Engineer: The binder covers a largely helical surface of COA4, from Lophotrochozoa, where hydrophobic and aromatic side chains lie among charged ones. The target sequence is: MSSSSQGNVVDDNDLDPVESSLQRIGCLEKHWAVQECYADHKDWRKCQTEVKDFRDCVSKSKKVDSPNSAVKH

The starting antibody Fv, with heavy chain HC and light chain LC, is: VH: EVQLQQSGPELVKPGASVKISCKASGYTFTGHNMNWVKQSHGKSLEWIGDIDPDDGGTSYNQKFKARATLTVDKSSSTAYMELRSLTSEDSAVYYCVKAIGKVPPLRFFDVWGTGTTVTVSS VL: DIVMTQSPASLAVSLGQRATISCRASKSLDDDGSIFVHWYQQKPGQPPKLLIYLDSIRASGVPVRFSGSGSGTDFTLNIHPVEEEDVATYYCQHSDYYSVTFGSGTKLEIK

Predicted starting complex, target first:
Amino acid sequence: MSSSSQGNVVDDNDLDPVESSLQRIGCLEKHWAVQECYADHKDWRKCQTEVKDFRDCVSKSKKVDSPNSAVKH
Amino acid sequence: EVQLQQSGPELVKPGASVKISCKASGYTFTGHNMNWVKQSHGKSLEWIGDIDPDDGGTSYNQKFKARATLTVDKSSSTAYMELRSLTSEDSAVYYCVKAIGKVPPLRFFDVWGTGTTVTVSS
Amino acid sequence: DIVMTQSPASLAVSLGQRATISCRASKSLDDDGSIFVHWYQQKPGQPPKLLIYLDSIRASGVPVRFSGSGSGTDFTLNIHPVEEEDVATYYCQHSDYYSVTFGSGTKLEIK
Repeated sequence: MSSSSQGNVVDDNDLDPVESSLQRIGCLEKHWAVQECYADHKDWRKCQTEVKDFRDCVSKSKKVDSPNSAVKH
Repeated sequence: EVQLQQSGPELVKPGASVKISCKASGYTFTGHNMNWVKQSHGKSLEWIGDIDPDDGGTSYNQKFKARATLTVDKSSSTAYMELRSLTSEDSAVYYCVKAIGKVPPLRFFDVWGTGTTVTVSS
Repeated sequence: DIVMTQSPASLAVSLGQRATISCRASKSLDDDGSIFVHWYQQKPGQPPKLLIYLDSIRASGVPVRFSGSGSGTDFTLNIHPVEEEDVATYYCQHSDYYSVTFGSGTKLEIK
């Protein structure tokens, strides 16, 4: 797999189906941060912050999208 | 187009060993951990372990750790699982499965191999 | 290790109705990984196929009539409306830092 760990947005043609789904919900960069951390440390125990951030991102995407809370007239 | 082609069925005697191959194609072999899963009687699923094909690092389910060995051959994009000291309880279908990543909480399996039936009979 | 207890073991549902399959974790996953619950479909004579991952994300090609949800100890897979092609065994799966565990499976039939 060619890993793009620099946080750049990649073309949809370059993403596998899971990465495409994570991009759609706004969590692809956090997924890459987990993978980059593991590549750097080879020890998942040193990457718990990145995993937590990814988990929190995905969890937020499960909630009802509610953009209306700040709309003023 | 991602494919995991496994070796054919094995009929073996108790006490013997078996080595199952899993040839990967359609993706970068070294970028994803390869996992092995046992399915007994077409129902129970058990994770055996995984291997990082890039550096050979392994993790094992403690139930299998004493008897299982995972290896890879990077040049042929092939993973292997050897299971030793077989008993009738080892009769099962064994799958190689591709994980999305290498980090333990991200072990979910997007592509499953063709399966290898192992039958242990006296 | 976390045990994933799946129920029911079998389920018969009329075409067009709702099937609900439950998976219960032996301890709460809220702190460690409620999103790290996944679902697989296995049709007779085939390998399992990834259906839902990260609790609620559908795998490629999976129809919207499949949905996953859960938190704490309780996770569900819903199929609505049930179609004839859904006859299969369904498994939940959890992974954490230490282990990968599967539920015992739920066989769905059409009555």

Numbering is sequential along each chain. How does it sit?

Analyst: HC CDR3 lies against target Val18, His31, Val34, Tyr38, Trp44 and Phe54, while HC CDR2 reaches Lys42. LC covers Pro17 through Ser21, Trp44, and Phe54 through Lys62. Every structure and binding effect here is computed by a model, not measured.

Engineer: Each round builds on the best design so far, the baseline. HC Leu106, in CDR3, rests against target Phe54. Is binding lost with HC p.Leu106His?

Analyst: No, predicted binding is gained, and this becomes the baseline. His106 keeps Phe54, adds contact with target Val34 and His31, and hydrogen-bonds to the latter. A ring with polar nitrogens probably suits this partly greasy, partly polar spot. Meanwhile LC Phe36 takes over target Val58 from LC Ile35.

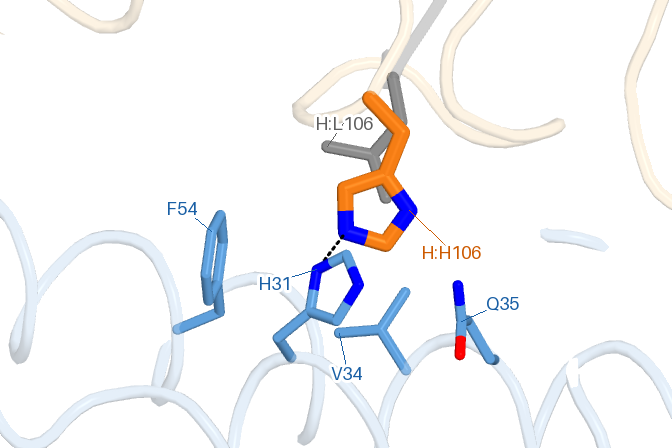
HC p.Leu106His, with the old side chain gray, the new one orange, and target His31, Val34, Gln35 and Phe54 blue. These views use one predicted model apiece and draw its polar contacts as dashes; a bond that most other predictions lack is treated as absent in the text.

Engineer: HC Pro104, in CDR3, now has no steady contact. LC framework Tyr53 lies against target Val18 and hydrogen-bonds to Ser21. Do HC p.Pro104Lys and LC p.Tyr53Leu together leave affinity intact?

Analyst: No, predicted affinity drops. Lys104 finds no steady partner, Leu53 only grazes the target, and the binder shifts, separating HC His106 from target His31. Losing either the tyrosine's contacts or the proline's stiffness could be responsible.

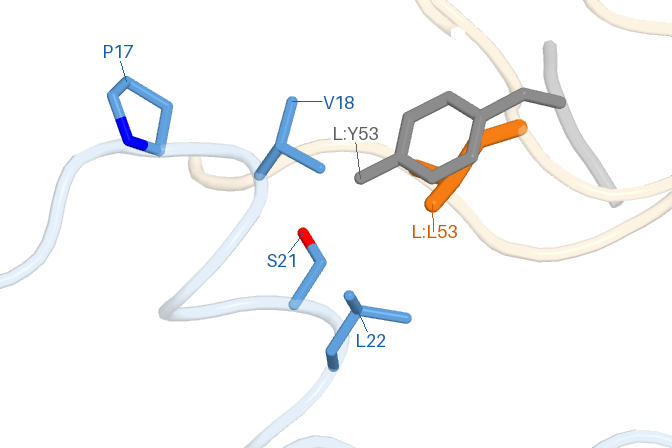
LC p.Tyr53Leu beside target Pro17, Val18, Ser21 and Leu22.

Engineer: Could LC p.Tyr53Gln alone, at that same contact with Val18 and Ser21, cost the binder some grip?

Analyst: Yes, the modelled grip loosens greatly. Gln53 still meets Val18 but makes no bond to Ser21, and HC Asp110 comes near the like-charged target Asp16. Polarity alone seems no substitute for a rigid ring holding a hydroxyl in place.

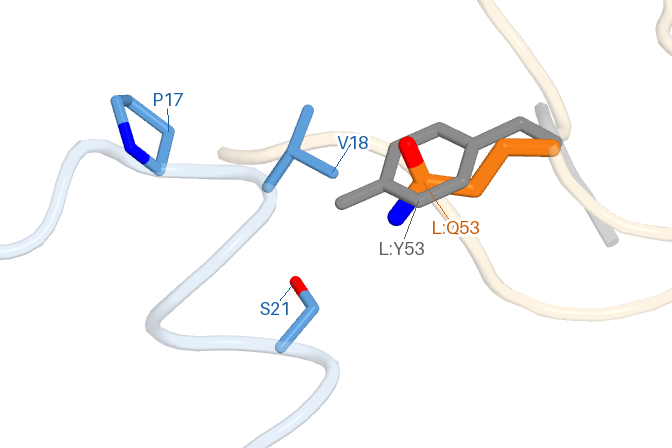
LC p.Tyr53Gln beside target Pro17, Val18 and Ser21.

Engineer: LC Ser60, in CDR2, touches target Pro17. Is binding lost with LC p.Ser60Gly?

Analyst: Yes, predicted binding declines. Glycine makes no steady contact, and LC Asp55 stops packing against target Lys62. Even a small side chain may help seat this loop, which glycine could also make floppier.

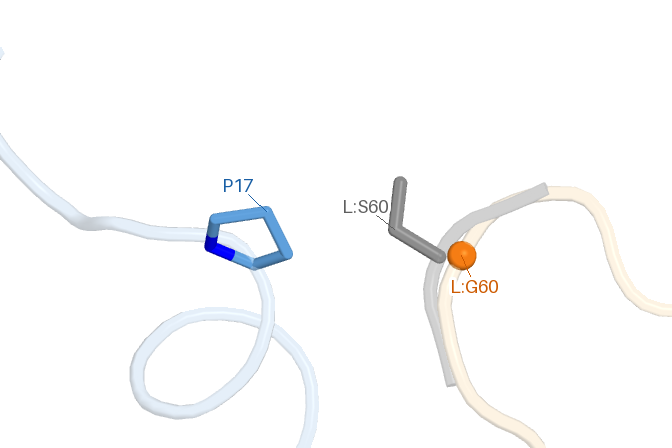
LC p.Ser60Gly beside target Pro17.

Engineer: LC Asp55, also in CDR2, leans on target Lys62 and forms a salt bridge with it. Does LC p.Asp55Arg leave affinity intact?

Analyst: No, computed affinity drops sharply. Arg55 merely brushes target Ser59 and Lys62, although LC Ser56 gains a hydrogen bond to that lysine. A long, positive side chain is probably unwelcome beside another positive charge.

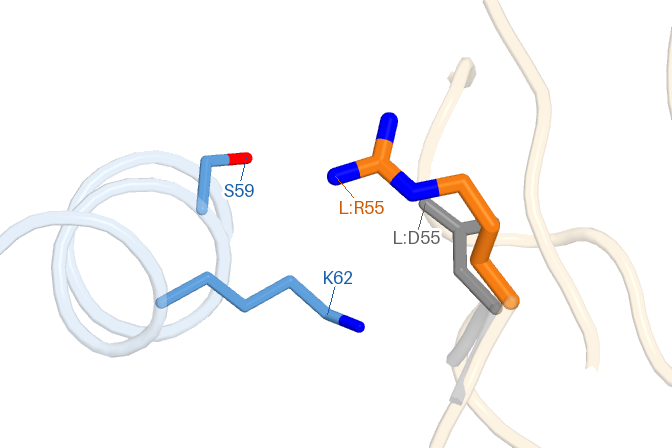
LC p.Asp55Arg beside target Ser59 and Lys62.

Engineer: HC Asp52, in CDR2, grazes target Tyr38, and HC Ile100, in CDR3, sits against Val18. Could HC p.Asp52Lys with HC p.Ile100Val cost some grip?

Analyst: Yes, the predicted grip loosens greatly. The binder shifts, with Val100 still on Val18 and Lys52 lacking a steady partner. Reversing a charge in the loop facing target Lys42 could be harmful, but this round cannot separate the replacements.

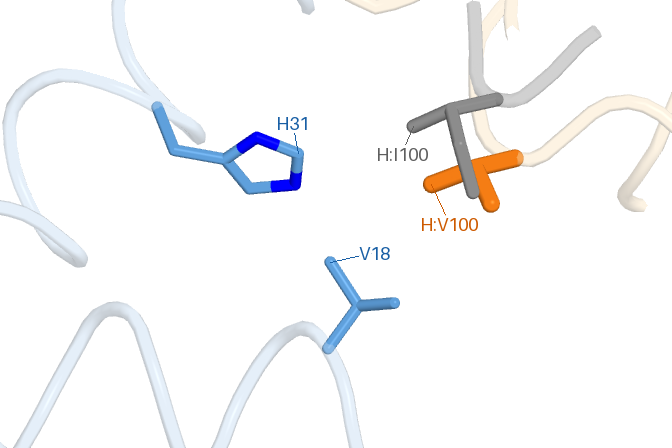
HC p.Ile100Val beside target Val18 and His31.

Engineer: LC Asp31, in CDR1, just brushes target Arg55. Is binding lost with LC p.Asp31Ser?

Analyst: No, predicted binding is essentially preserved, and the baseline stays. Serine has no steady contact. The opposite charges were apparently too loosely associated to matter much.

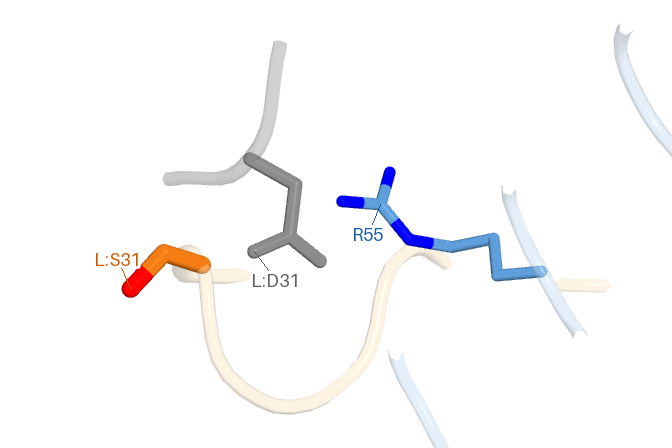
LC p.Asp31Ser near target Arg55.

Engineer: Back at LC Tyr53, against target Val18 and Ser21, does LC p.Tyr53Arg leave affinity intact?

Analyst: No, predicted affinity falls steeply. The model cannot place the binder with confidence, so there are no new contacts to trust. With the leucine and glutamine results, this suggests the site favors tyrosine's combination of ring and hydroxyl.

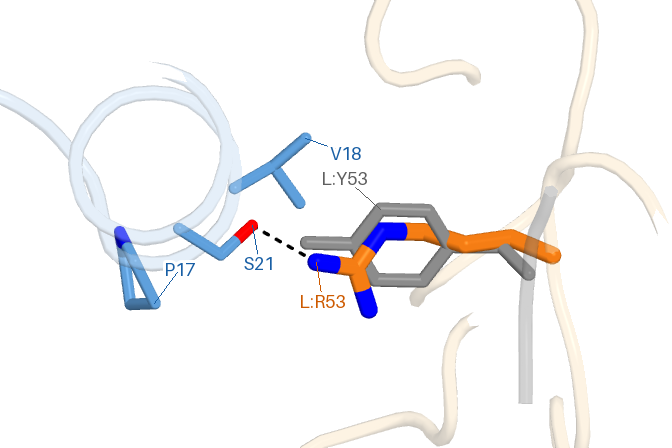
LC p.Tyr53Arg with target Pro17, Val18 and Ser21.

Engineer: LC Tyr97, in CDR3, lies against target Trp44. Could LC p.Tyr97His cost some grip?

Analyst: Yes, the modelled grip loosens. Histidine still touches Trp44, but the binder shifts. A smaller, more polar ring may be a poorer partner for tryptophan's broad surface.

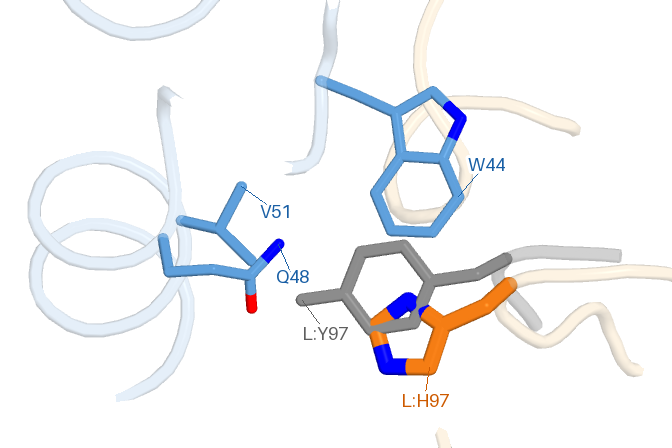
LC p.Tyr97His beside target Trp44, Gln48 and Val51.

Engineer: HC Asp52 has only that light touch on target Tyr38. Is binding lost with HC p.Asp52Tyr?

Analyst: Yes, predicted binding declines sharply. Tyr52 finds no steady contact and the binder moves. HC Lys98 gains a salt bridge to target Asp16, but HC Asp110 also approaches that acid. Both variants at position 52 remove a small acidic residue and shift the pose, so its size or charge may matter more than its contacts suggest.

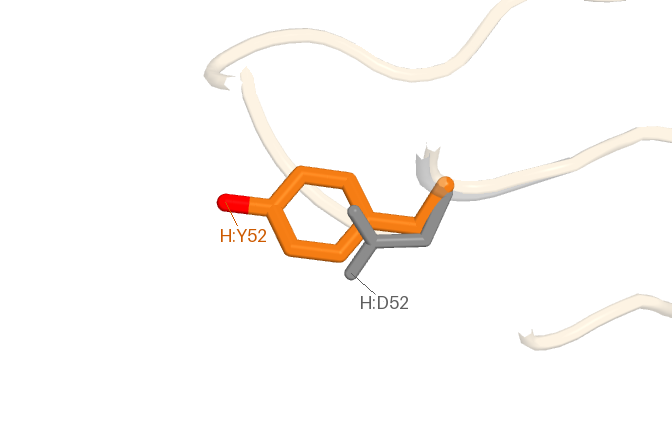
HC p.Asp52Tyr, with the old binder laid onto the new pose and no target residue close enough to draw.

Engineer: LC Arg58, in CDR2, skims target Ser21. Does LC p.Arg58Thr leave affinity intact?

Analyst: Yes, computed affinity is about the same, and the baseline stays. Threonine skims Ser21 too. The position is probably too peripheral for length or charge to count for much.

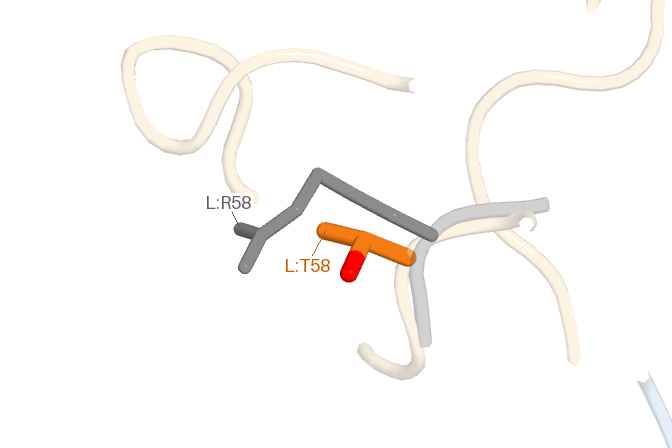
LC p.Arg58Thr, with no target residue close enough to draw.

Engineer: LC Leu54, in CDR2, nestles against target Phe54 and Val58. Could LC p.Leu54Gln cost some grip?

Analyst: Yes, the predicted grip loosens greatly, and no reliable binding position emerges. Pressing an amide onto a hydrophobic patch likely strips its water without supplying hydrogen-bond partners in return.

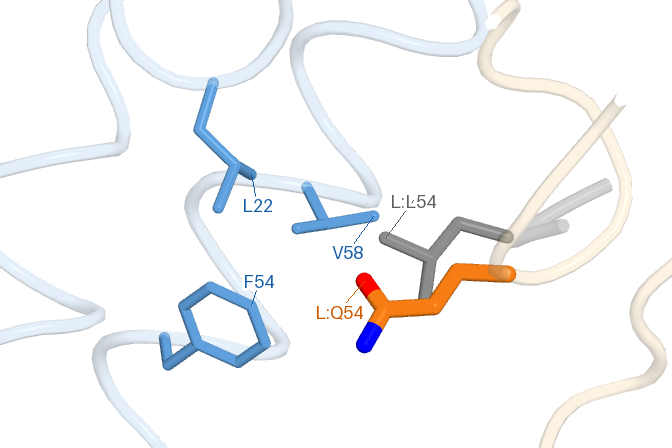
LC p.Leu54Gln with target Leu22, Phe54 and Val58.

Engineer: Returning to LC Tyr97 on target Trp44, is binding lost with LC p.Tyr97Leu?

Analyst: Yes, predicted binding declines. Leucine still meets Trp44, so the contacts alone don't explain it. Since histidine also falls short, tyrosine's larger ring or its hydroxyl may be what helps.

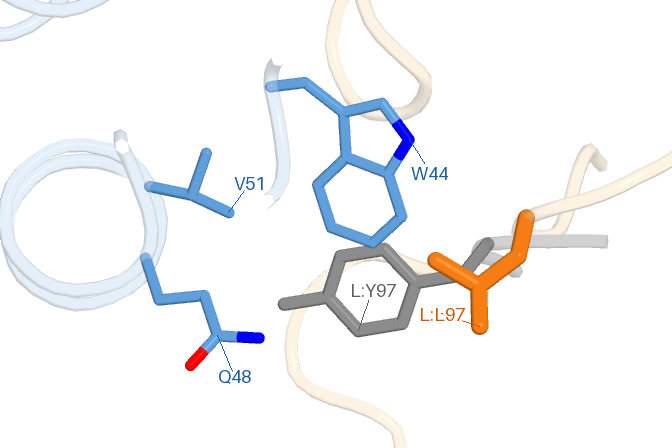
LC p.Tyr97Leu beside target Trp44, Gln48 and Val51.

Engineer: HC Ile100 rests on target Val18. Does HC p.Ile100Val, by itself, leave affinity intact?

Analyst: Predicted affinity actually increases, and this becomes the baseline. Valine keeps the same contact, so the reason is unclear, though a shorter branched side chain may fit more easily. The result also points to HC p.Asp52Lys as the harmful part of the earlier pair.

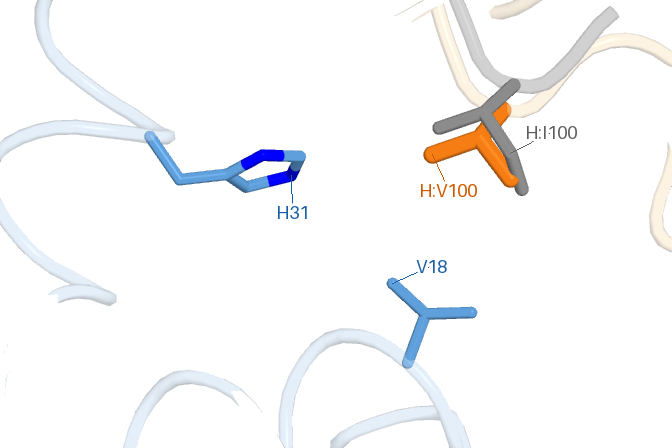
HC p.Ile100Val beside target Val18 and His31.

Engineer: HC Pro105, in CDR3, touches target Val51 and Phe54, while LC Tyr97 lies on Trp44. Could HC p.Pro105Phe with LC p.Tyr97Leu cost some grip?

Analyst: Yes, the modelled grip loosens greatly. Phe105 adds target Val34 and Leu97 adds Arg45, but HC His106 loses Val34 and HC Asp54 loses a salt bridge to target Lys42. Leu97 was already unfavorable on the previous baseline. Phenylalanine may compound that by crowding or reshaping the loop, though it isn't tested alone.

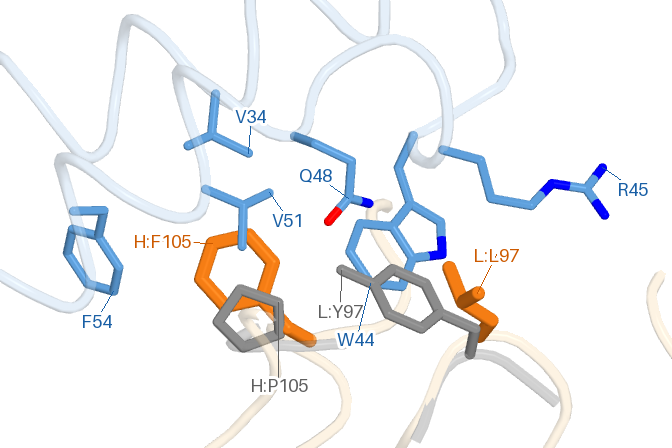
HC p.Pro105Phe and LC p.Tyr97Leu among target Val34, Trp44, Arg45, Gln48, Val51 and Phe54.

Engineer: On this baseline, LC Leu54 still contacts target Phe54 and Val58. Is binding lost with LC p.Leu54Gln here?

Analyst: Yes, predicted binding again declines sharply. This time there is a pose to inspect: glutamine keeps Phe54 but loses Val58, and HC Val103 comes away from target Val34. That supports the idea that this patch needs a hydrophobic partner.

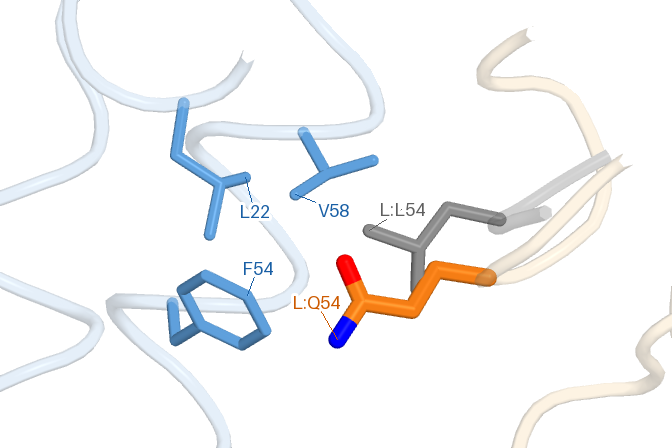
LC p.Leu54Gln beside target Leu22, Phe54 and Val58.

Engineer: HC Val100 sits on target Val18. Does HC p.Val100His leave affinity intact?

Analyst: No, computed affinity drops. His100 keeps Val18 and hydrogen-bonds to target His31, but HC His106 loses its own bond there. HC Asp54 also loses its bridge to target Lys42, and LC Leu54 leaves Val58. The bulkier residue seems to compete for an occupied partner and disturb the wider fit.

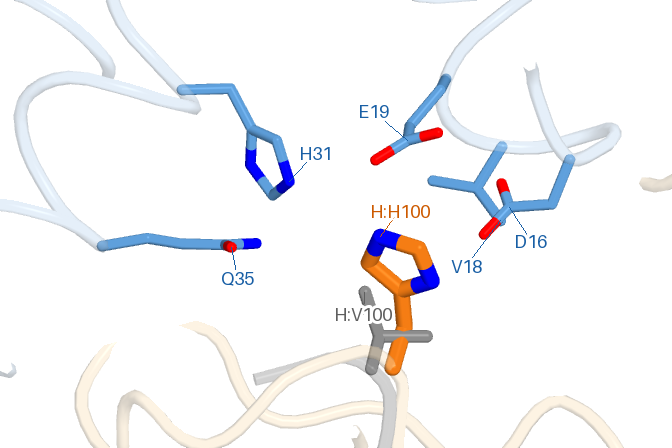
HC p.Val100His among target Asp16, Val18, Glu19, His31 and Gln35.

Engineer: HC Val103, in CDR3, contacts target Val34 and Tyr38, and LC Asp55 has its salt bridge to Lys62. Could HC p.Val103Ile with LC p.Asp55Gly cost some grip?

Analyst: No, the predicted grip tightens, and both replacements enter the baseline. Ile103 keeps its partners and reaches target Trp44. Gly55 only grazes Lys62, and HC Asp110 comes near target Asp16. Fuller hydrophobic packing may explain the gain, but neither replacement is isolated. The salt bridge appears dispensable here, suggesting that arginine's earlier penalty came from its charge or bulk.

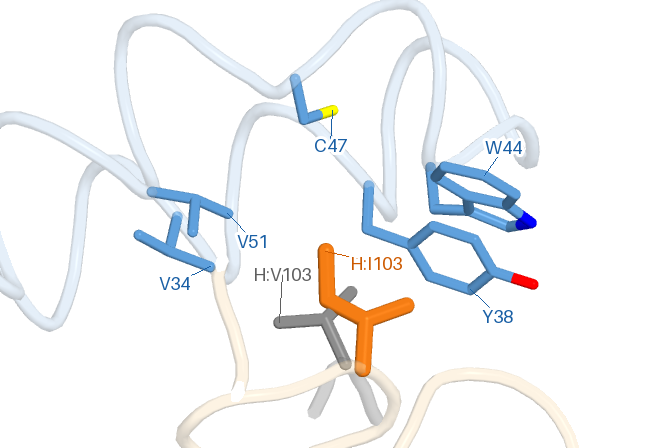
HC p.Val103Ile among target Val34, Tyr38, Trp44, Cys47 and Val51.

Engineer: Which design is best overall?

Analyst: That one, which carries HC p.Ile100Val, p.Val103Ile and p.Leu106His, plus LC p.Asp55Gly. It is predicted to bind far better than the start, with a confidently modelled interface. Its sequence is: VH: EVQLQQSGPELVKPGASVKISCKASGYTFTGHNMNWVKQSHGKSLEWIGDIDPDDGGTSYNQKFKARATLTVDKSSSTAYMELRSLTSEDSAVYYCVKAVGKIPPHRFFDVWGTGTTVTVSS VL: DIVMTQSPASLAVSLGQRATISCRASKSLDDDGSIFVHWYQQKPGQPPKLLIYLGSIRASGVPVRFSGSGSGTDFTLNIHPVEEEDVATYYCQHSDYYSVTFGSGTKLEIK

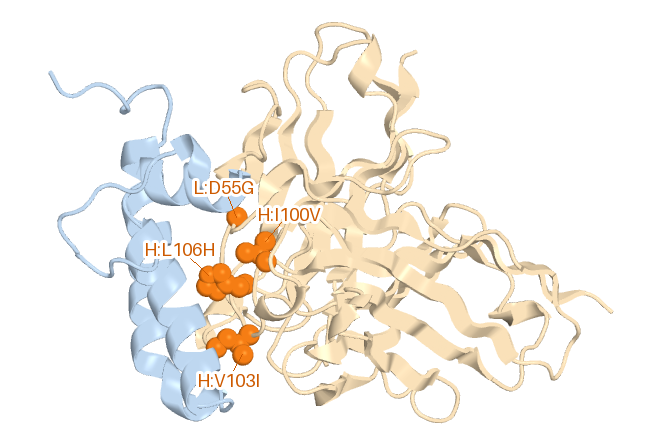
The final complex, with the target pale blue, the binder pale orange, and side chains that differ from the start as orange spheres.

Engineer: What does this target want from a binder?

Analyst: The predictions favor closely fitted hydrophobic side chains, with polar groups where a partner awaits. In HC CDR3, that means a compact valine at 100 against target Val18, and histidine at 106 bonding to His31. The best design also has HC Ile103 against target Val34, Tyr38 and Trp44, and HC Pro105 against Val51 and Phe54. An acidic HC CDR2 suits target Lys42, which Asp52, Asp54 and Asp55 all bridge in the final model.

On LC, the predictions favor Tyr53 against target Val18 and Ser21, Leu54 on Phe54 and Val58, and Ser60 on Pro17. They also favor LC Tyr97 on target Trp44, where it finally hydrogen-bonds to Gln48 as well. LC positions 31 and 58 tolerate the replacements tried.

They argue against replacing either of those tyrosines, putting a polar residue at LC 54 or arginine at LC 55, and adding bulk at HC 52 or 100. A new contact seems of little value when it displaces ones the binder already makes.